Fitting a nanobody to the helical face of a bacteriocin immunity protein

The chemical problem at this site is to cover an oily surface while accommodating the polar groups around it. The target, a bacteriocin immunity protein from Lewinellaceae or possibly one domain of it, presents helices that mix aliphatic and aromatic side chains with amides and charges. Burying the former releases ordered water, whereas burying the latter costs energy unless they find partners. Every structure and binding outcome described here is a computed prediction, not a measurement.

The target sequence is: MSINEILQAQFLEVVENQLRMDDPAETRLTLERLEQAGYSRQDSKKMISACVAVAIADTLSSNEPFDEARYIKNLNRLPDLPE

The starting binder, a nanobody of 126 residues, is: EVQLQASGGGLVQAGGSLRLSCAASGRTISNYVVAWFRQAPGKEREFVTAIFGGGGITSYTDSVKGRFTISRDNAKNTVYLEMNSLKPEDTAVYYCATFRYRVVDYGGYEVTEEYWGQGTQVTVSS

Folding the sequences together gives this model.
């Protein structure tokens, strides 16, 4: 399994955990919005997982905790790539 | 350049415990994803666990969940793997690796830095 595949799987797992816990609720709401816009559930989860990945990469550069506000802002921008 | 040294392996009976260390030099690894992989004889190297950044987000392959714990000590520039309830199928050479990434597409990631340590042997006897 390549490192890229490991990253994909791990960030998707974060999305699955958020959906299971409904925490933050914005993850579920975003998934629903994307599906209503015509994206498959799988593609919608991938898009959300990219927002997770950006937020985690930010913690690598700053040594700060997960920035939920930035994560939610990026969720609202989907299907645009997160910033 | 990051230099990684994995240590702490050994021979242990099933049900036993070991703690592996991945000590880094050259750069601080607090800004890296740090992962453990393992390779049993005749098998491909497989992912075991990783720790992500300052948030302490961790992931584990299913076969080790609940038994293994990854942790980071930034003051010592070291990552640990605590292995409990060891089974013979955990027998392998364990490798640590560090990497950084950026997001390039939906579910698409580019590894921008990647460093690997030497392995440490873990042998679990029944």
């Amino acid at each position: 399994m390549s490192i890229n595949e490991i990253l994909q799987a791990q960030f998707l797992e974060v999305v699955e955990n958020q959906l299971r816990m409904d925490d933050p609720a914005e993850t579920r709401l975003t998934l629903e919005r994307l599906e209503q816009a015509g994206y498959s559930r799988q593609d919608s989860k991938k898009m959300i997982s990219a927002c997770v990945a950006v937020a985690i990469a930010d913690t690598l550069s700053s040594n700060e905790p997960f920035d939920e506000a930035r994560y939610i802002k990026n969720l609202n921008r989907l299907p645009d790539l997160p910033e | 350049e990051v230099q990684l040294q994995a240590s702490g392996g050994g021979l242990v009976q099933a049900g036993g415990s070991l703690r592996l260390s991945c000590a880094a030099s050259g750069r601080t690894i607090s800004n890296y994803v740090v992962a453990w992989f393992r390779q049993a004889p005749g098998k491909e190297r497989e992912f075991v666990t990783a720790i992500f950044g300052g948030g302490g987000i961790t992931s584990y392959t299913d076969s080790v969940k609940g038994r293994f714990t990854i942790s980071r000590d930034n003051a010592k520039n070291t990552v640990y793997l605590e292995m409990n309830s060891l089974k013979p199928e955990d027998t392998a050479v364990y490798y640590c690796a560090t990497f950084r990434y950026r997001v390039v597409d939906y579910g698409g990631y580019e590894v921008t830095e990647e460093y690997w340590g030497q392995g440490t042997q873990v042998t679990v006897s029944s």

Numbering runs sequentially along each chain and follows no antibody scheme. Every replacement is in the binder, and each variant is built on and compared with the template, meaning the best design so far.

The first variant is Phe52Trp + Phe99Asn + Tyr109Trp. In CDR2, Phe52 lies against target Phe11 and Ile56. In CDR3, Phe99 covers target Ile3 and Leu7, while Tyr109 contacts target Leu7, Gln8, Phe11 and Ala53 and hydrogen-bonds through its backbone to Asn4. Predicted affinity decreases sharply. The complex cannot be modelled with confidence, so there are no new contacts to read. Larger rings may crowd the helix, and asparagine is a poor partner for oily residues, but the effects cannot be separated.

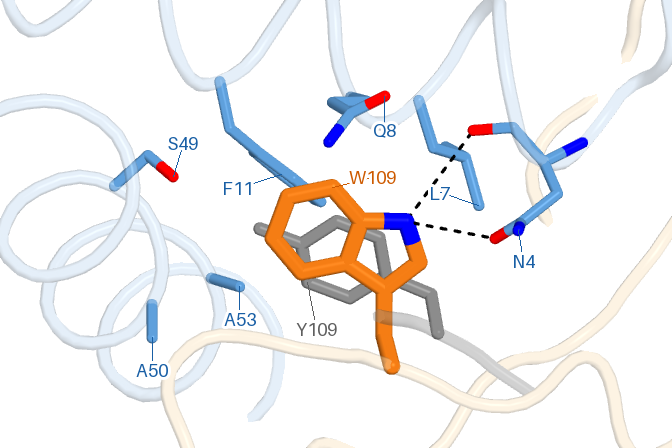
Tyr109Trp near target Asn4, Leu7, Gln8 and Phe11, with the old side chain gray, the new one orange and target residues blue, as in all close-ups. Only one of the repeated predictions is pictured each time, with dashes for its possible hydrogen bonds; only those that persist from model to model count as bonds in the text.

Phe52Leu alone exchanges the ring beside target Phe11 and Ile56 for a branched aliphatic group. Predicted affinity is essentially unchanged, and the template stays. Leucine keeps target Phe11 and trades Ile56 for Gln10, suggesting that this position can manage without aromaticity.

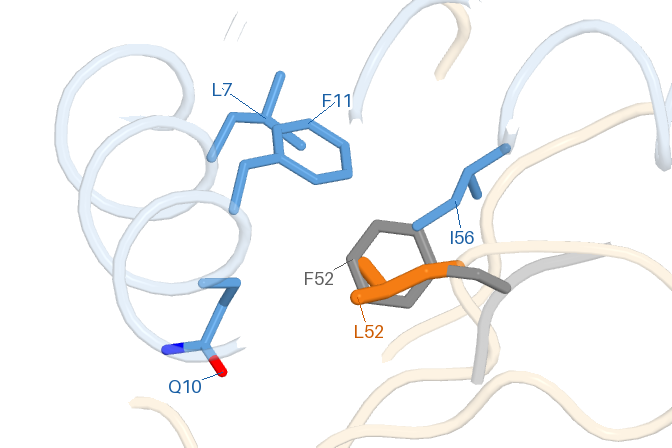
Phe52Leu with target Leu7, Gln10, Phe11 and Ile56.

Phe52Leu + Tyr101His + Tyr106Arg pairs that replacement with changes in CDR3. Tyr101 sits among target Leu7, Phe11, Ala53, Ala57 and Leu60, hydrogen-bonding to the alanines' backbone. Tyr106 contacts target Met47 and Leu81 and bonds to the Pro79 backbone. This variant is predicted to bind more weakly and is set aside. Leu52 touches target Gln10, Phe11 and Ile56, but His101 retains only Phe11 and Arg106 only Met47. Since Phe52Leu is neutral alone, the cost probably comes from one or both tyrosine replacements.

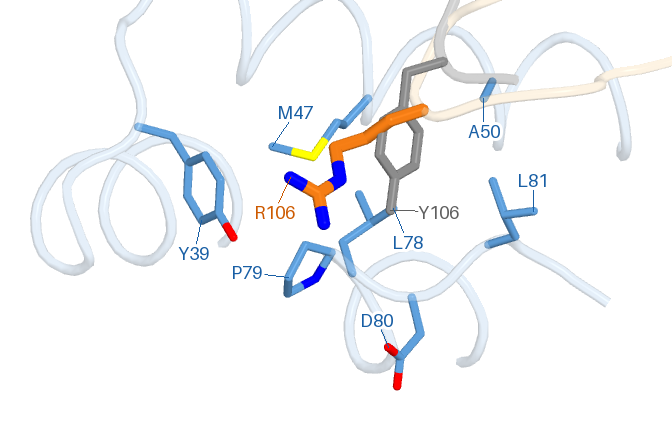
Tyr106Arg with target Met47, Pro79 and Leu81 among the surrounding residues.

Gly54Ser adds a small polar side chain in CDR2, where glycine only grazes target Thr59 and Glu64. The modelled interaction holds steady, so glycine remains. Serine merely brushes target Asn63 and Glu64, and new hydrogen bonds from binder Arg100 to target Leu60 and Ser61 bring no evident gain.

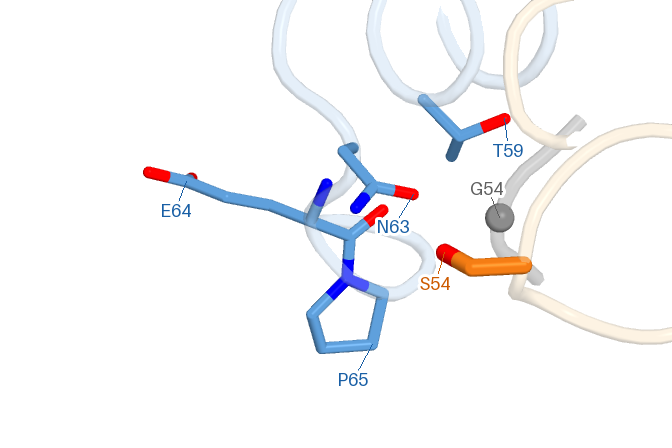
Gly54Ser beside target Thr59, Asn63, Glu64 and Pro65.

Gly54Ile puts a larger, hydrophobic group at the same lightly engaged position. The modelled interaction gets stronger, and this becomes the template. Isoleucine rests against target Asn63 and Glu64, while binder Ser30 gains a hydrogen bond to target Asn63 and binder Arg100 to target Ser61. Closer contact with the target's loop is a plausible reason, since even polar residues offer carbon atoms to lean on.

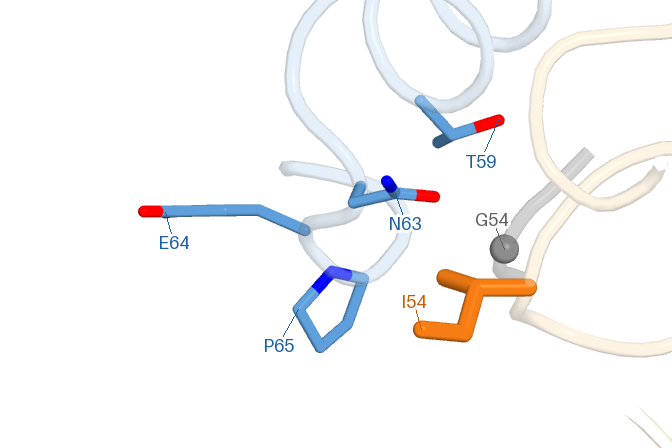
Gly54Ile beside target Thr59, Asn63, Glu64 and Pro65.

Next comes Asn31Arg + Tyr106Val + Gly108Val. Asn31, in CDR1, hardly reaches target Leu60 and Asn63, and Gly108 skims target Asn4. Tyr106 now contacts target Lys46, Met47 and Leu81, with hydrogen bonds to the Pro79 and Leu81 backbone. Predicted affinity increases, and all three replacements enter the template. Arg31 lies along target Asn63 and bonds to the backbone of Leu60 and Ser61. Val106 meets target Lys46 and Ala50, while Val108 remains peripheral. Arginine suits the exposed carbonyls at a helix end, although no replacement can be credited individually. Tyr106's hydrogen bonds are evidently dispensable in this combination.

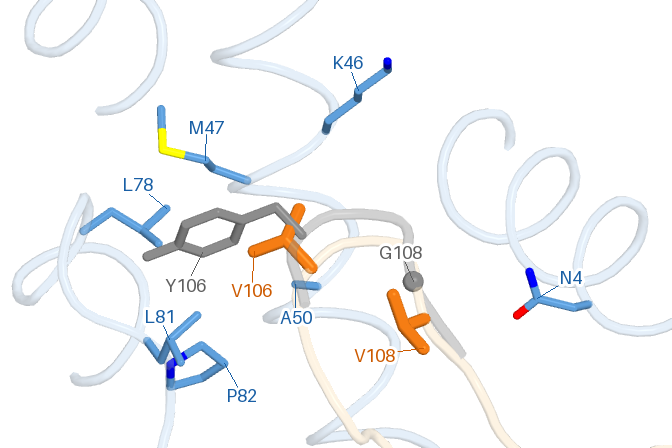
Tyr106Val and Gly108Val with target Asn4, Lys46, Met47, Ala50 and Leu81.

Gly53Ile changes a CDR2 glycine in faint contact with target Thr59 and Leu60. The replacement is computed to be strongly unfavorable and is dropped. Isoleucine reaches target Thr59, but binder Ser30 and Ile54 lose their hold on target Asn63, and binder Arg31 rearranges its hydrogen bonds. The loop may need glycine's small size or backbone freedom here, so what helps one position need not help its neighbor.

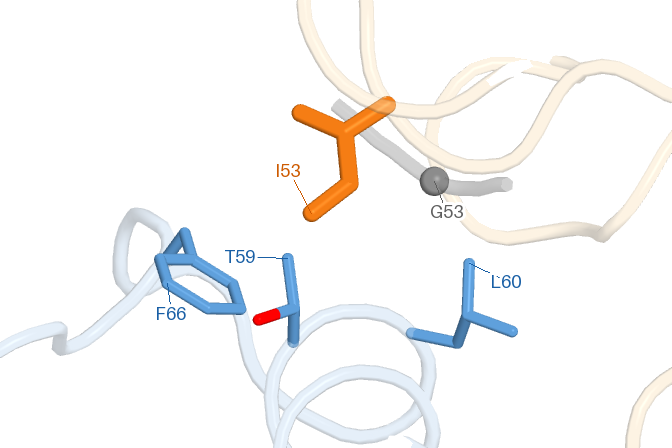
Gly53Ile with target Thr59, Leu60 and Phe66.

Tyr32Met concerns a CDR1 residue that only brushes target Leu60. The modelled interaction gets weaker, and tyrosine stays. Methionine is equally remote, so direct contacts do not explain the result. Binder Ser30, Ile54 and Ile57 lose contact with target Asn63, Glu64 and Phe66 respectively, hinting that the ring supports the binder's own loops.

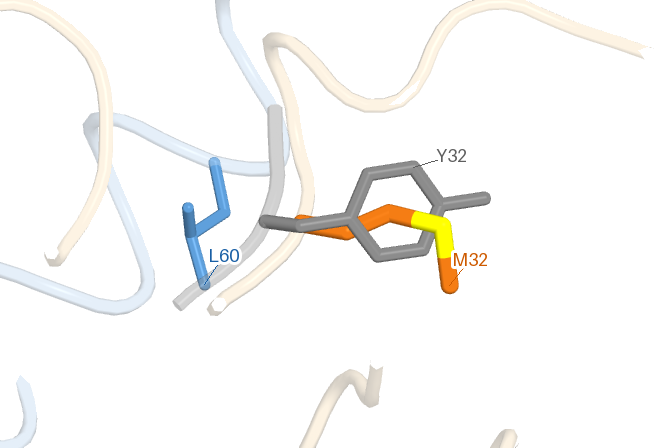
Tyr32Met near target Leu60.

Tyr109Leu alters the side chain facing target Leu7, Gln8, Phe11 and Ala53, at the position whose backbone bonds to target Asn4. This variant is predicted to bind more tightly and takes over as the template. Leucine keeps all those partners except Ala53, and binder Arg100 regains the bond to target Ser61 that lapsed when Arg31 and its companions arrived. A compact hydrophobic group may fit this helix more comfortably, even though it touches less of the target.

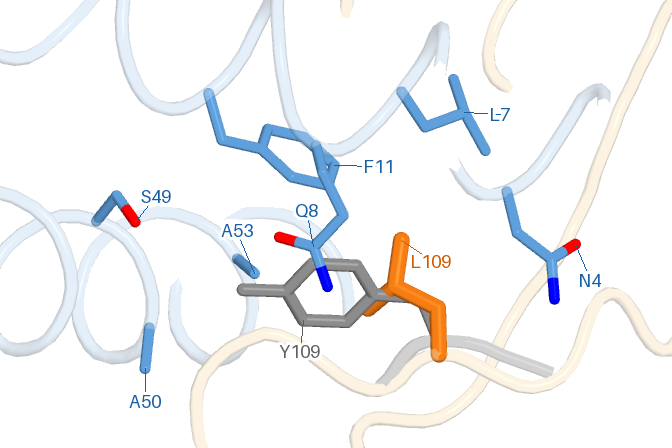
Tyr109Leu with target Asn4, Leu7, Gln8, Phe11 and Ala53.

In Ile57Lys + Thr58Arg + Val111Pro, the outgoing Ile57 of CDR2 contacts target Val14 and Phe66, Thr58 grazes target Asn17, and Val111 of CDR3 covers target Ile3. Predicted affinity decreases greatly, leaving the template in place. None of the new residues keeps a stable target contact, and binder Arg100 loses its hydrogen bonds to the target. Charge beside an oily patch and proline's backbone restriction are both plausible causes.

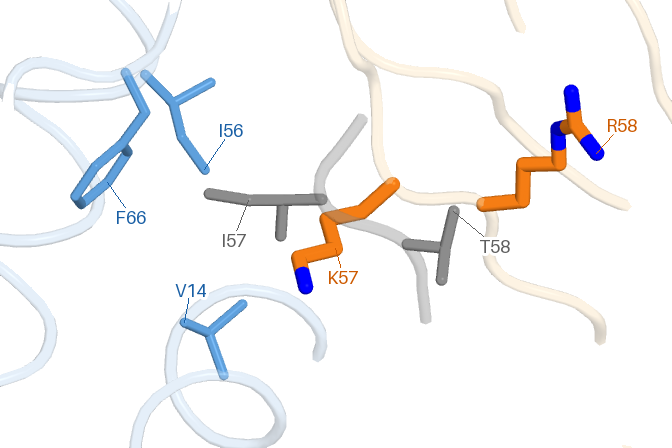
Ile57Lys and Thr58Arg with target Val14, Ile56 and Phe66.

Phe52Trp now appears alone, enlarging the ring that meets target Phe11 and Ile56. It is computed to be highly unfavorable and is not kept. Tryptophan retains those partners and adds target Gln10, but binder Ile57 loses target Val14 and binder Tyr101 loses target Ile56. A space that accepts phenylalanine or leucine may be too tight for an indole, which could also have contributed to the first variant's result.

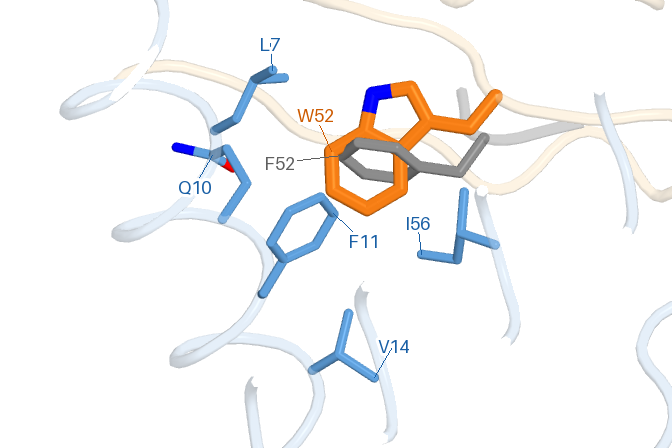
Phe52Trp with target Leu7, Gln10, Phe11, Val14 and Ile56.

With Val111Tyr, a large ring succeeds the small side chain on target Ile3. The modelled interaction gets much weaker, so valine stays. Tyrosine contacts target Ile3, Asn4 and Leu7 and bonds to the Ile3 and Asn4 backbone. Elsewhere, however, binder Ile57, Arg100 and Tyr101 lose target Val14, Ser61 and Ile56 respectively. Bulk at this edge may tilt the binder, buying local contacts at the expense of the overall fit.

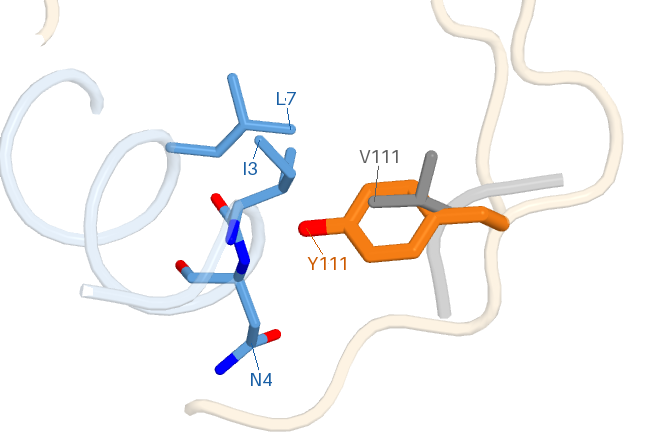
Val111Tyr with target Ile3, Asn4 and Leu7.

Phe99Leu + Arg100His + Tyr101Gly rewrites a stretch of CDR3. Phe99 touches target Ile3, Arg100 bonds to target Ser61 and the Leu60 backbone, and Tyr101 nestles among target Phe11, Ala53, Ile56, Ala57 and Leu60. The variant is predicted to bind far more weakly and is discarded. Leu99 still meets target Ile3, but His100 and Gly101 make no lasting contact, and binder Val103 leaves target Ala53 and Val54. Emptying the central tyrosine's site is a likely cause, though it is not tested alone.

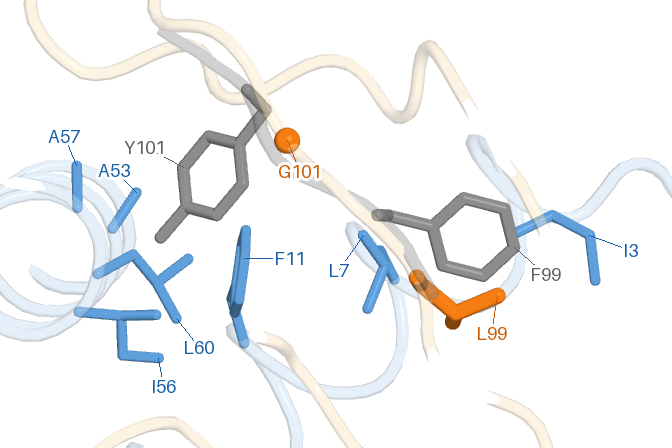
Tyr101Gly and Phe99Leu with target Ile3, Leu7, Phe11, Ala53, Ile56, Ala57 and Leu60.

Tyr32Phe removes just the hydroxyl from the ring at the fringe of target Leu60. Predicted affinity stays about level, and the template is retained. Contacts are unchanged. Read alongside Tyr32Met, this suggests that the ring matters more than its hydroxyl.

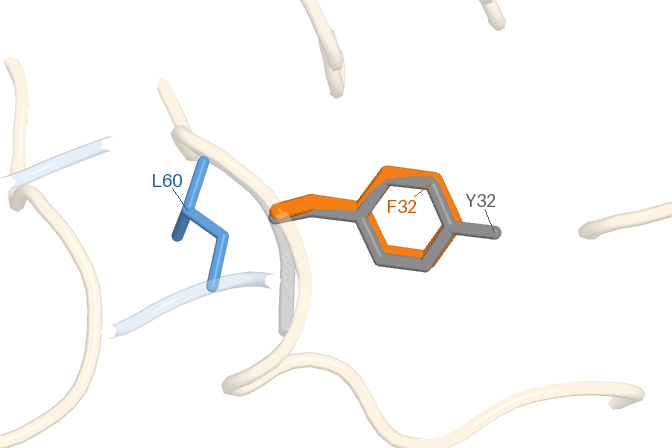
Tyr32Phe near target Leu60.

Val106Ile lengthens the side chain against target Lys46 and Met47. The replacement is computed to be neutral, and valine remains. Isoleucine also reaches target Leu81, while binder Arg100 loses its bond to target Ser61. This edge seems to accommodate either aliphatic residue.

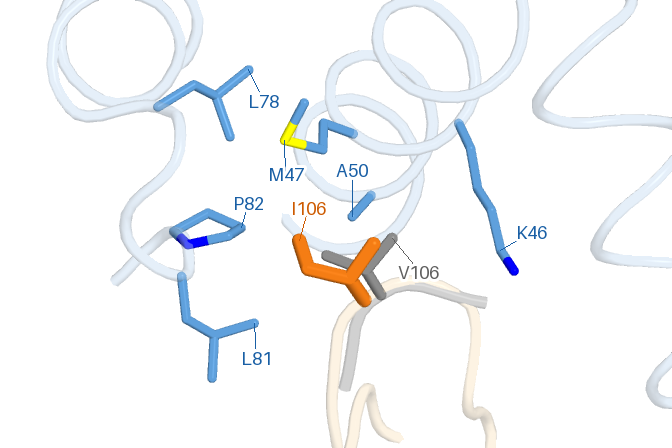
Val106Ile with target Lys46, Met47, Ala50 and Leu81.

Ser30Leu + Arg100Lys + Val111Pro changes Ser30, hydrogen-bonded to target Asn63, together with Arg100 at target Leu60 and Ser61 and Val111 on target Ile3. The combination is computed to be very unfavorable and goes no further. Leu30 and Pro111 have no persistent target partner, and Lys100 keeps only the bond to the target's Leu60 backbone. Lost polar contacts may matter, and proline is suspect after appearing in another poor variant, but neither is isolated.

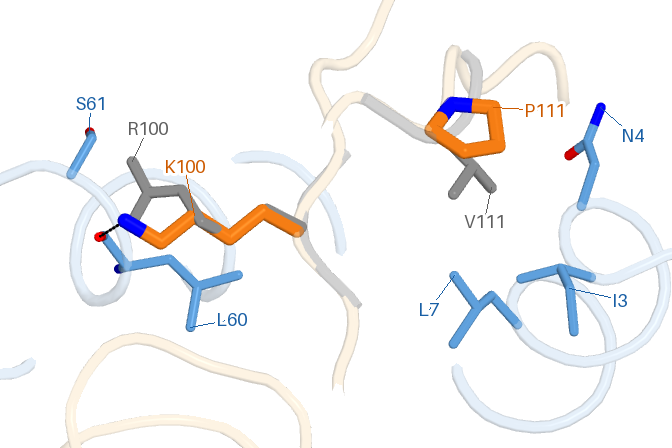
Arg100Lys and Val111Pro with target Ile3, Asn4, Leu7, Leu60 and Ser61.

In Phe52Ile + Val104Tyr + Gly107Met, Phe52 starts against target Phe11 and Ile56, Val104 just reaches target Leu81, and the Gly107 backbone bonds to target Gln8. Predicted affinity decreases steeply, and the template stands. Ile52 scarcely meets its former partners, Tyr104 stays marginal, and Met107 keeps the backbone bond while contacting target Gln8 and Lys46. Isoleucine branches closer to the backbone than leucine and may fill position 52 poorly, though the other replacements could be responsible.

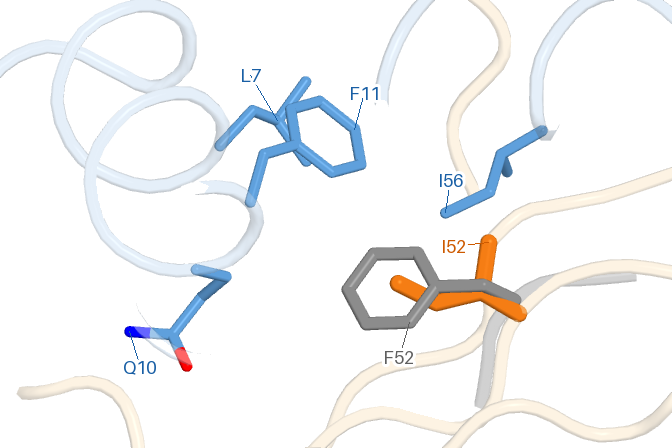
Phe52Ile with target Leu7, Gln10, Phe11 and Ile56.

Ile54Ser shrinks the residue lying along target Asn63, Glu64 and Pro65. The modelled interaction is about as strong as before, and isoleucine is kept. Serine hydrogen-bonds to the target's Glu64 backbone, perhaps compensating for the lost packing. It made no such bond when it replaced glycine, so its value may depend on the surrounding residues.

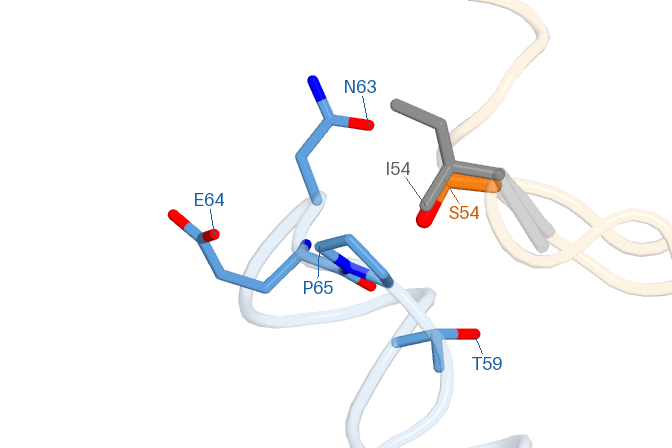
Ile54Ser beside target Thr59, Asn63, Glu64 and Pro65.

The best design carries Asn31Arg + Gly54Ile + Tyr106Val + Gly108Val + Tyr109Leu. Its interface is modelled with confidence, and it is predicted to bind far more tightly than the starting nanobody.

Its sequence is: EVQLQASGGGLVQAGGSLRLSCAASGRTISRYVVAWFRQAPGKEREFVTAIFGIGGITSYTDSVKGRFTISRDNAKNTVYLEMNSLKPEDTAVYYCATFRYRVVDVGVLEVTEEYWGQGTQVTVSS

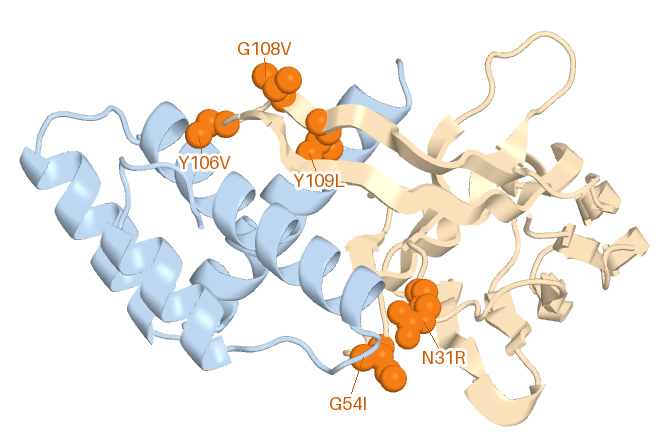
The whole final complex, with the target pale blue, the binder pale orange and side chains that differ from the start shown as orange spheres.

The predictions favor a closely fitted hydrophobic center. Binder Tyr101 fills the site around target Phe11, Ala53, Ile56, Ala57 and Leu60, supported by phenylalanine or leucine at 52 and leucine at 109. Aliphatic residues at binder 57, 103, 106 and 111 cover the surrounding patches, with Phe99 on target Ile3. The framework, untested here, places Phe37 and Phe47 on target Ile6 and pairs Lys65 with target Glu13.

At the polar rim, the predictions favor keeping binder Ser30, Arg31 and Arg100 as hydrogen-bond partners for the target's Leu60, Ser61 and Asn63, with isoleucine or, in the final setting, serine at binder 54. They also favor glycine at binder 53 and an aromatic ring at 32. They argue against tryptophan at 52, tyrosine at 111 and isoleucine at 53. Less certainly, because these changes come only in combinations, they discourage shrinking Tyr101, putting a charge at 57 or introducing proline at 111.